The target is a NUDIX hydrolase from Cytophagales. Its binding site spans a helix near the N terminus, several strands and the surrounding loops.

Target sequence: MDSLESKIKSNYGEKLRVRVCGICITEEGLLMVHHTALGKQGSLWAPPGGGMEYGENAHEALKREFMEETHLHIEAVKFLFVHEYLDPPLHGIELFFEIKITGGKLKKGADPEMEADAQIITEVEFKSLSEIQQLPKAHLHYVIQNISSFDSLLSRTGYLRNK

Starting minibinder, 85 residues: GLSPIQEKIAQLLKRLYDYFSMGPGVIYRYLFKIAAALVRDDPDAFDDAIDDFLDYLEENSPNAYEYYSRLLNDYRERLERDRRQ

Computed backbone of the complex, before any changes:
């Protein structure tokens, strides 16, 4: 009884995750990915990104995630800041990088490990600052919720926490 | 090993856990209860856990309700068919 419940908990909870996220700003705006079933109200816009896998560095993870989610080829420009998300049993460290597009054409991706009926990503698009500011804050990733300009986002440094 | 439906639930939990660094922990706590019932092979607890989760979502997160109700009811129906065969 305790050992079975404990095994589920150790495999699917109480694990720290490291994610990488890319801030990609062009004249069309900030590149954002819409996720169904996430966020406080089941709708979440966030920069592209995802979990680092054992054996890959952050730059490799960024390239892989951008290809999977957006079909874009990218390079990291510089590291920006860290965001810690803690809402037990979930705990993540998100590394934010400024990135630039080096090739490809924007196209909504899919998670290759999930079946079509379980896909979470529904849209990928550039959003202007005005469009972001008009969205409900509950539909936006924490680090995007209160940006006043794209320049201020790119100048952000340090360690942010959702608590 | 795991049955086909147990593997689908495990895959969903793994991927949602990777995404849920940006999501509400309450959804994951409900999914954890569903997974525990499935691993114990307790069909009444499994049905109850799904119903509890969907009731929460219907009140609090309508977009999440649409996503999870479609997937979890499909999984529940498949499990019932496998039991009858």
């Amino acid at each position: 009884m305790d050992s079975l419940e404990s095994k589920i908990k150790s495999n699917y909870g109480e694990k720290l995750r490291v994610r990488v996220c890319g801030i990609c700003i062009t004249e069309e705006g900030l590149l954002m990915v819409h996720h169904t079933a996430l966020g406080k109200q089941g709708s979440l816009w966030a920069p592209p990104g995802g979990g680092m896998e054992y054996g890959e560095n952050a730059h490799e993870a960024l390239k892989r995630e951008f290809m999977e989610e957006t079909h874009l080829h990218i390079e990291a420009v510089k590291f920006l800041f860290v965001h810690e998300y803690l809402d037990p049993p979930l705990h993540g460290i998100e590394l934010f990088f400024e990135i630039k597009i080096t090739g490809g054409k924007l196209k909504k991706g899919a998670d290759p490990e999930m079946e079509a009926d379980a896909q979470i990503i529904t849209e990928v698009e550039f959003k202007s600052l005005s469009e972001i500011q008009q969205l409900p804050k509950a539909h936006l990733h924490y680090v995007i919720q209160n940006i006043s300009s794209f320049d201020s986002l790119l100048s952000r440094t340090g360690y942010l926490r959702n608590k | 090993g795991l049955s086909p439906i147990q593997e689908k639930i495990a895959q969903l939990l793994k991927r949602l856990y990777d995404y849920f660094s940006m999501g509400p922990g309450v959804i994951y706590r409900y999914l954890f209860k569903i997974a525990a019932a499935l691993v114990r092979d307790d069909p009444d607890a499994f049905d109850d856990a799904i119903d509890d989760f969907l009731d929460y979502l219907e009140e609090n997160s309508p977009n999440a309700y649409e996503y999870y109700s479609r997937l979890l009811n499909d999984y529940r129906e498949r499990l019932e068919r496998d039991r009858r065969q």

All structures and binding effects here are computed rather than measured, and may be mistaken. Each candidate alters the parent sequence, meaning the best binder so far.

## Candidate 1

Problem: Binder Y28, in helix 2, rests against target P89 and L90. What does Y28F do?

Solution: Predicted binding is greatly reduced. The model cannot place the binder reliably, so the hydroxyl seems important, although the starting contacts do not show why.

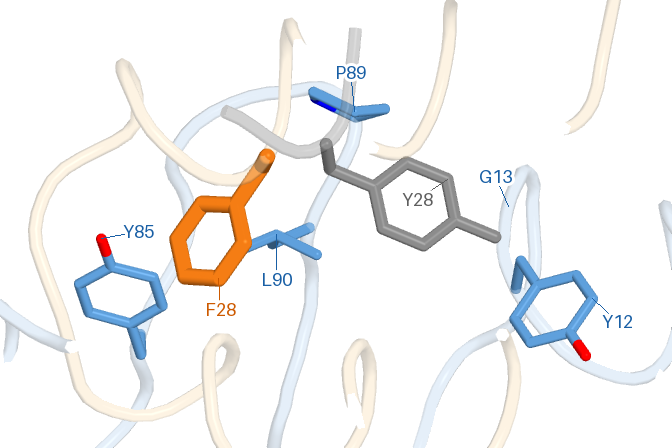
Y28F near target Y12, P89 and L90, with the old side chain gray, the new one orange and target residues blue. These views use one predicted model apiece and draw its polar contacts as dashes; the discussion ignores those that don't recur across predictions.

## Candidate 2

Problem: The backbone of binder G25, in helix 2, hydrogen-bonds to target D87. How does G25F fare?

Solution: The binder is far less likely to bind, by the model. No dependable pose emerges, perhaps because a ring cannot fit where the backbone approaches so closely.

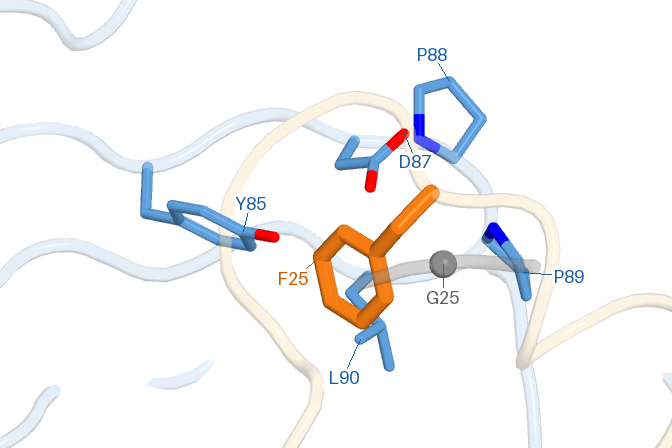
G25F laid onto the parent's pose, near target Y85, D87 and P88.

## Candidate 3

Problem: G25I puts a branched side chain at the same position beside target D87. What follows?

Solution: The modelled interaction gets weaker. Placement is again uncertain, and the two substitutions together suggest little room for bulk here.

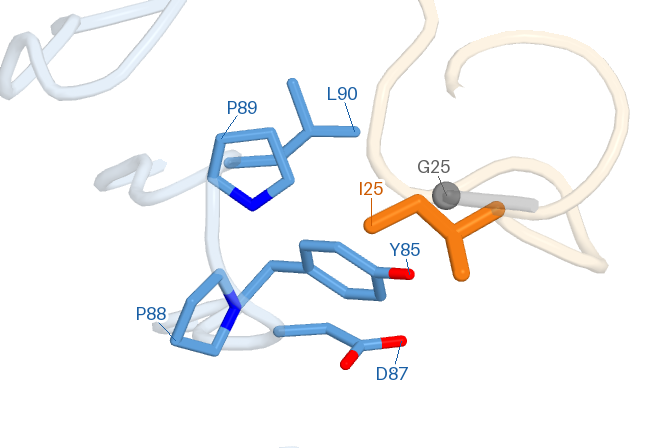
G25I beside target D87, P88 and P89.

## Candidate 4

Problem: Binder S21, in helix 1, hydrogen-bonds to target R19. What is the effect of S21R?

Solution: It is expected to reduce affinity sharply. There is no reliable structure to inspect, but a long cation could crowd and repel the target's arginine.

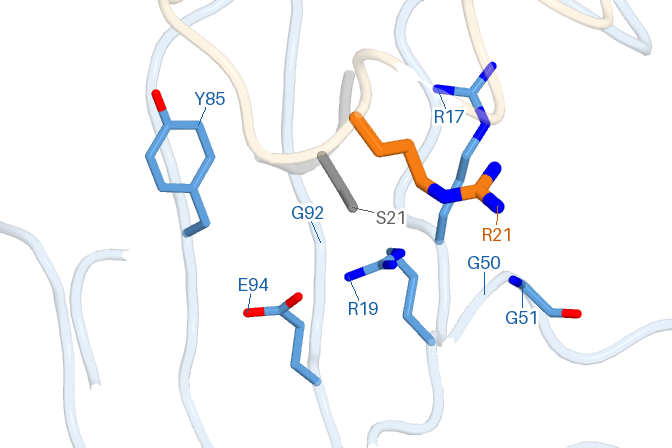
S21R near target R17, R19 and Y85.

## Candidate 5

Problem: Binder L12, in helix 1, only grazes target M114. What happens with L12Q?

Solution: Predicted binding is greatly improved. Glutamine hydrogen-bonds to the backbone of target E113 and lies against M114. Anchoring this loop probably outweighs the loss of two links, from binder R15 to target E113 and from binder Y19 to target D111. L12Q joins the parent sequence.

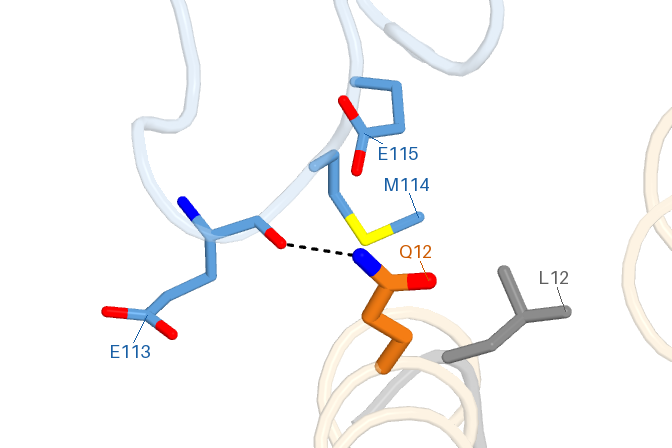
L12Q beside target E113, M114 and E115.

## Candidate 6

Problem: In binder helix 1, K8 forms a salt bridge with target E115, Q12 holds target E113 and M114, and Y19 touches target I120. How does K8I/Q12M/Y19M compare?

Solution: The modelled interaction gets much weaker, with no trustworthy pose. Removing polar groups beside an acidic loop is a plausible cause, though no single change can be blamed.

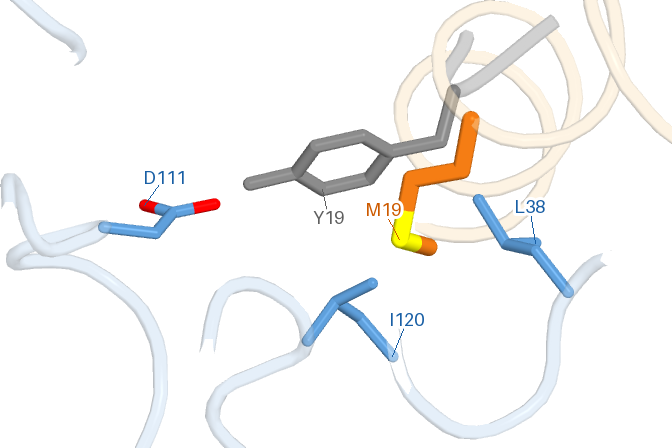
Y19M near target L38, D111 and I120.

## Candidate 7

Problem: Binder F20, in helix 1, contacts target R17 and L90. In helix 4, N63 meets target G42, while A64 brushes target A37 and G42. What does F20V/N63H/A64L do?

Solution: The combination is predicted to diminish binding. Valine meets target L38, histidine reaches target T36 and the Q119 backbone, and leucine touches target T36, A118 and I120. The binder shifts, however, and its Q12 loses hold of the target, which may cost more than these contacts repay.

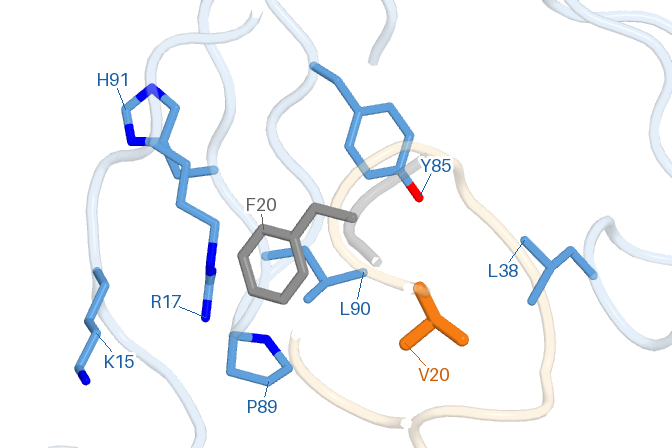
F20V among target R17, L38 and L90.

## Candidate 8

Problem: Binder Y17, in helix 1, hydrogen-bonds to the backbone of target Y12 and G13. Binder Y19 touches target I120, and Y68, in helix 4, touches target A37. What comes of Y17L/Y19L/Y68T?

Solution: By the model, this variant is much less likely to bind. In a shifted pose, L17 meets target Y12, L19 meets target H35, A37 and I120, and T68 meets target L38. Losing three aromatic rings at once may unseat the binder.

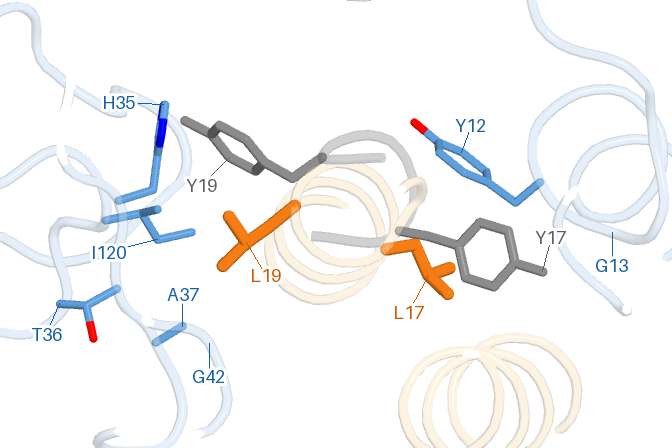
Y19L and Y17L with target Y12, H35, A37 and I120.

## Candidate 9

Problem: Binder K14, in helix 1, lies against target N11 and Y12. How does K14M fare?

Solution: Predicted binding is reduced. Methionine contacts target I8 and Y12, but binder A10 and Y17 lose their hydrogen bonds to target Y12, possibly outweighing the hydrophobic gain.

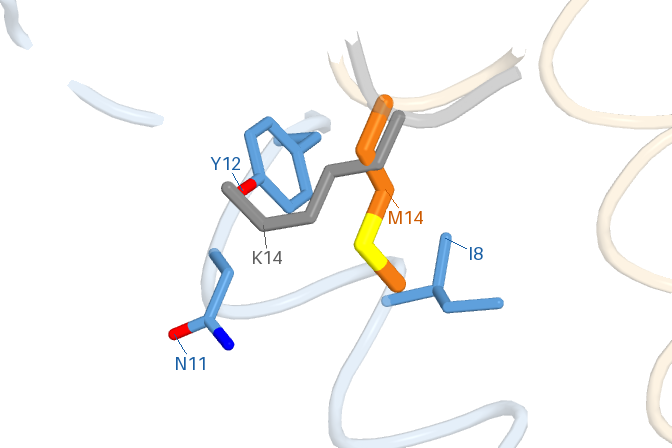
K14M beside target I8, N11 and Y12.

## Candidate 10

Problem: Binder F20 touches target R17 and L90. In helix 2, R29 hydrogen-bonds to the target's P88 backbone, and R40 forms a salt bridge with target E5. What does F20M/R29K/R40K do?

Solution: The set is expected to reduce affinity substantially. Methionine contacts target L38, K29 rests on target P89, and K40 only skims target L4 and I8. The shorter lysines keep neither polar link, which may contribute, but the three effects cannot be separated.

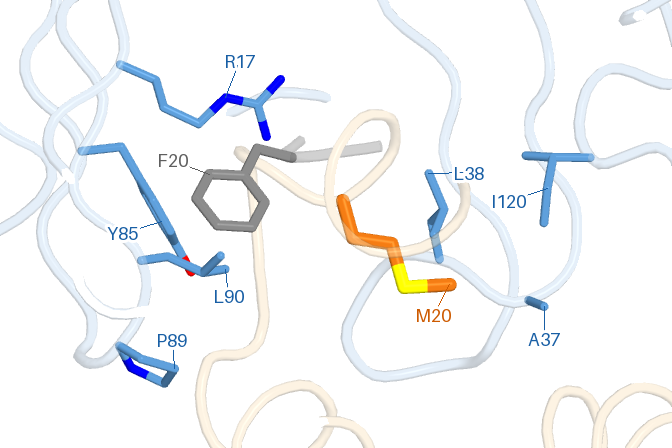
F20M among target R17, L38 and L90.

## Candidate 11

Problem: Binder S61, in a loop, hydrogen-bonds to the backbone of target G42. What follows from S61N?

Solution: Predicted binding is essentially unchanged, and the parent sequence stays. Asparagine adds a bond to the target's K40 backbone and touches Q41, while binder M22 loses contact with target Y85 and Y142, perhaps offsetting the gain.

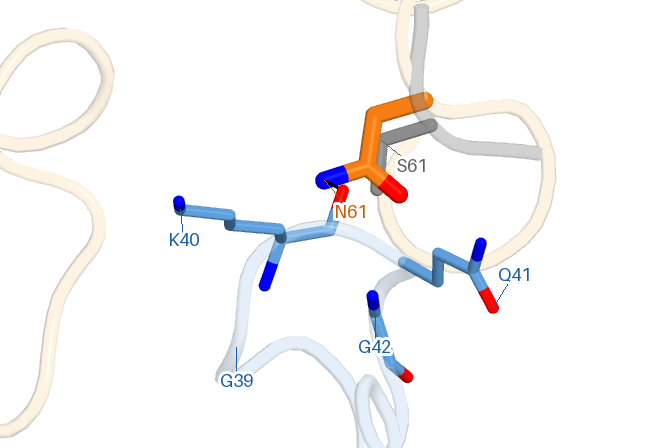
S61N beside target K40, Q41 and G42.

## Candidate 12

Problem: Binder Q11, in helix 1, scarcely reaches target E113. Binder Y17 bonds to the target backbone at Y12 and G13, and S61 does so at G42. How does Q11R/Y17L/S61N compare?

Solution: The modelled interaction gets stronger. Arginine forms a salt bridge with target E113, leucine stays against target Y12, and asparagine bonds to the backbone of target G39, K40 and G42. The new charge pair may help, since S61N alone is neutral, but its share is not isolated. All three changes enter the parent sequence.

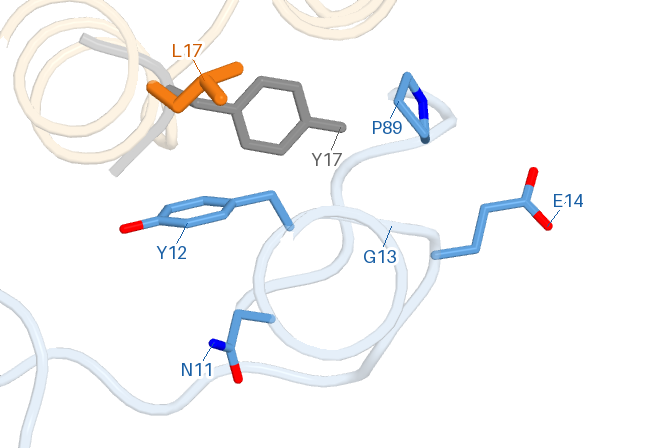
Y17L near target N11, Y12 and G13.

## Candidate 13

Problem: Binder D74, in helix 4, has no consistent target contact. What does the charge reversal D74R do?

Solution: Expected affinity stays about the same, so the change is not kept. Arginine forms salt bridges with target E115 and D117, but competition from water may leave them little net value.

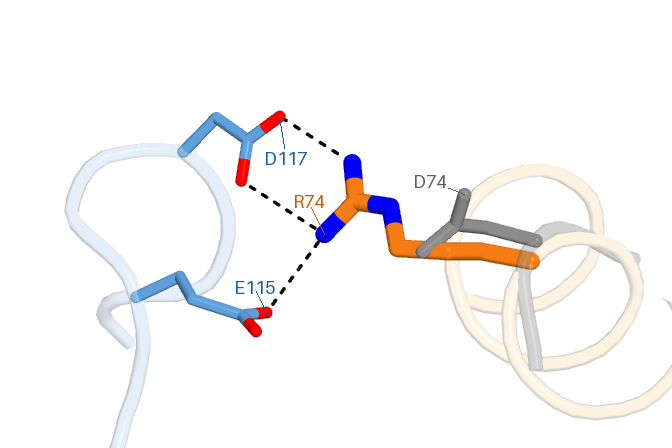
D74R with target E115 and D117.

## Candidate 14

Problem: Binder F20 now lies against target A37 and L38. What happens with F20A?

Solution: This change is predicted to boost binding. Alanine makes only faint contact with target L38 and L90, while binder G23 gains a backbone-to-backbone hydrogen bond with target G39. Removing bulk may let these loops settle together, although binder R29 loses its bond to target P88. F20A is carried forward.

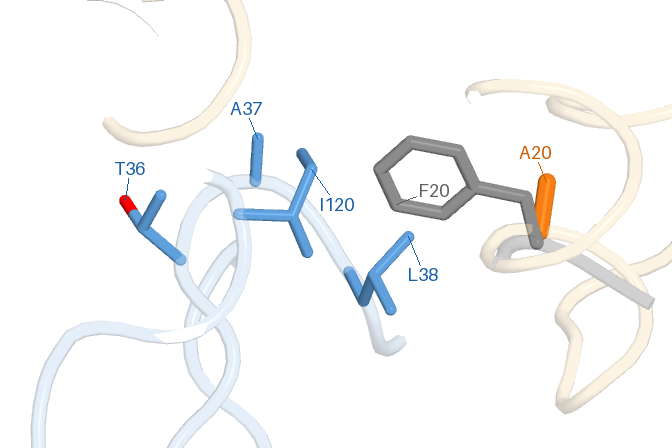
F20A near target A37, L38 and I120.

## Candidate 15

Problem: Binder R11 forms a salt bridge with target E113. What is the effect of R11K?

Solution: The variant is about as likely to bind, by the model, and the parent sequence keeps arginine. Lysine touches target E113 without the salt bridge, suggesting that the bridge itself is dispensable.

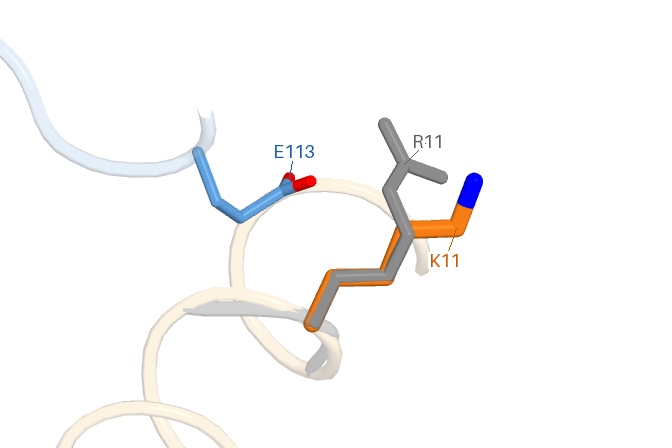
R11K beside target E113.

## Candidate 16

Problem: Binder K14 now rests on target I8 and Y12. How does K14E fare?

Solution: Predicted binding holds roughly level, and lysine stays. Glutamate touches the same two residues, so the sign of the charge seems to matter little here.

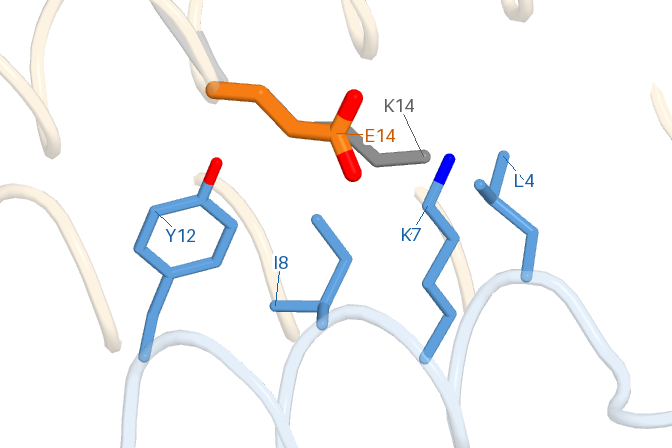
K14E near target I8 and Y12.

## The resulting design

The best design is candidate 14, carrying Q11R/L12Q/Y17L/F20A/S61N. Its predicted binding is greatly improved over the start, and its interface is modelled with confidence.

Final sequence: GLSPIQEKIARQLKRLLDYASMGPGVIYRYLFKIAAALVRDDPDAFDDAIDDFLDYLEENNPNAYEYYSRLLNDYRERLERDRRQ

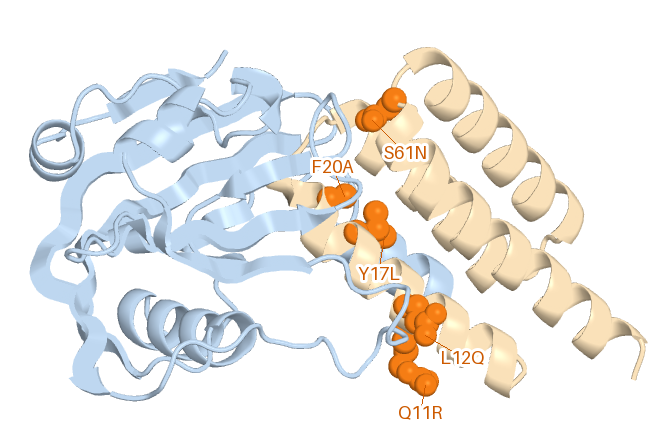
The final complex, with the target pale blue, the binder pale orange and side chains that differ from the start as orange spheres.

## What the target wants

The predictions favor polar side chains on binder helix 1 facing the target's acidic D111–E115 loop. Glutamine at position 12 has the clearest support, with K8, R11, R15 and Y19 supplying neighboring contacts. Nonpolar surfaces carry much of the rest: binder L17, F32 and V39 cover the target's N-terminal helix, while binder L16 and Y67 meet target I120.

They also favor tyrosine at binder position 28, which in the final model hydrogen-bonds to target R17 and the Y12 backbone, and small residues around the turn between helices 1 and 2: alanine at 20, serine at 21 and glycine at 25. Position 11 accepts arginine or lysine, 14 accepts either charge, and 61 accepts serine or asparagine.

The predictions disfavor bulk at 25, arginine at 21, phenylalanine at 28 and methionine at 14. Replacing binder Y19, R29 or R40 also looks risky, though that evidence comes only from combined changes. Extra salt bridges or hydrogen bonds do not by themselves ensure better predicted binding.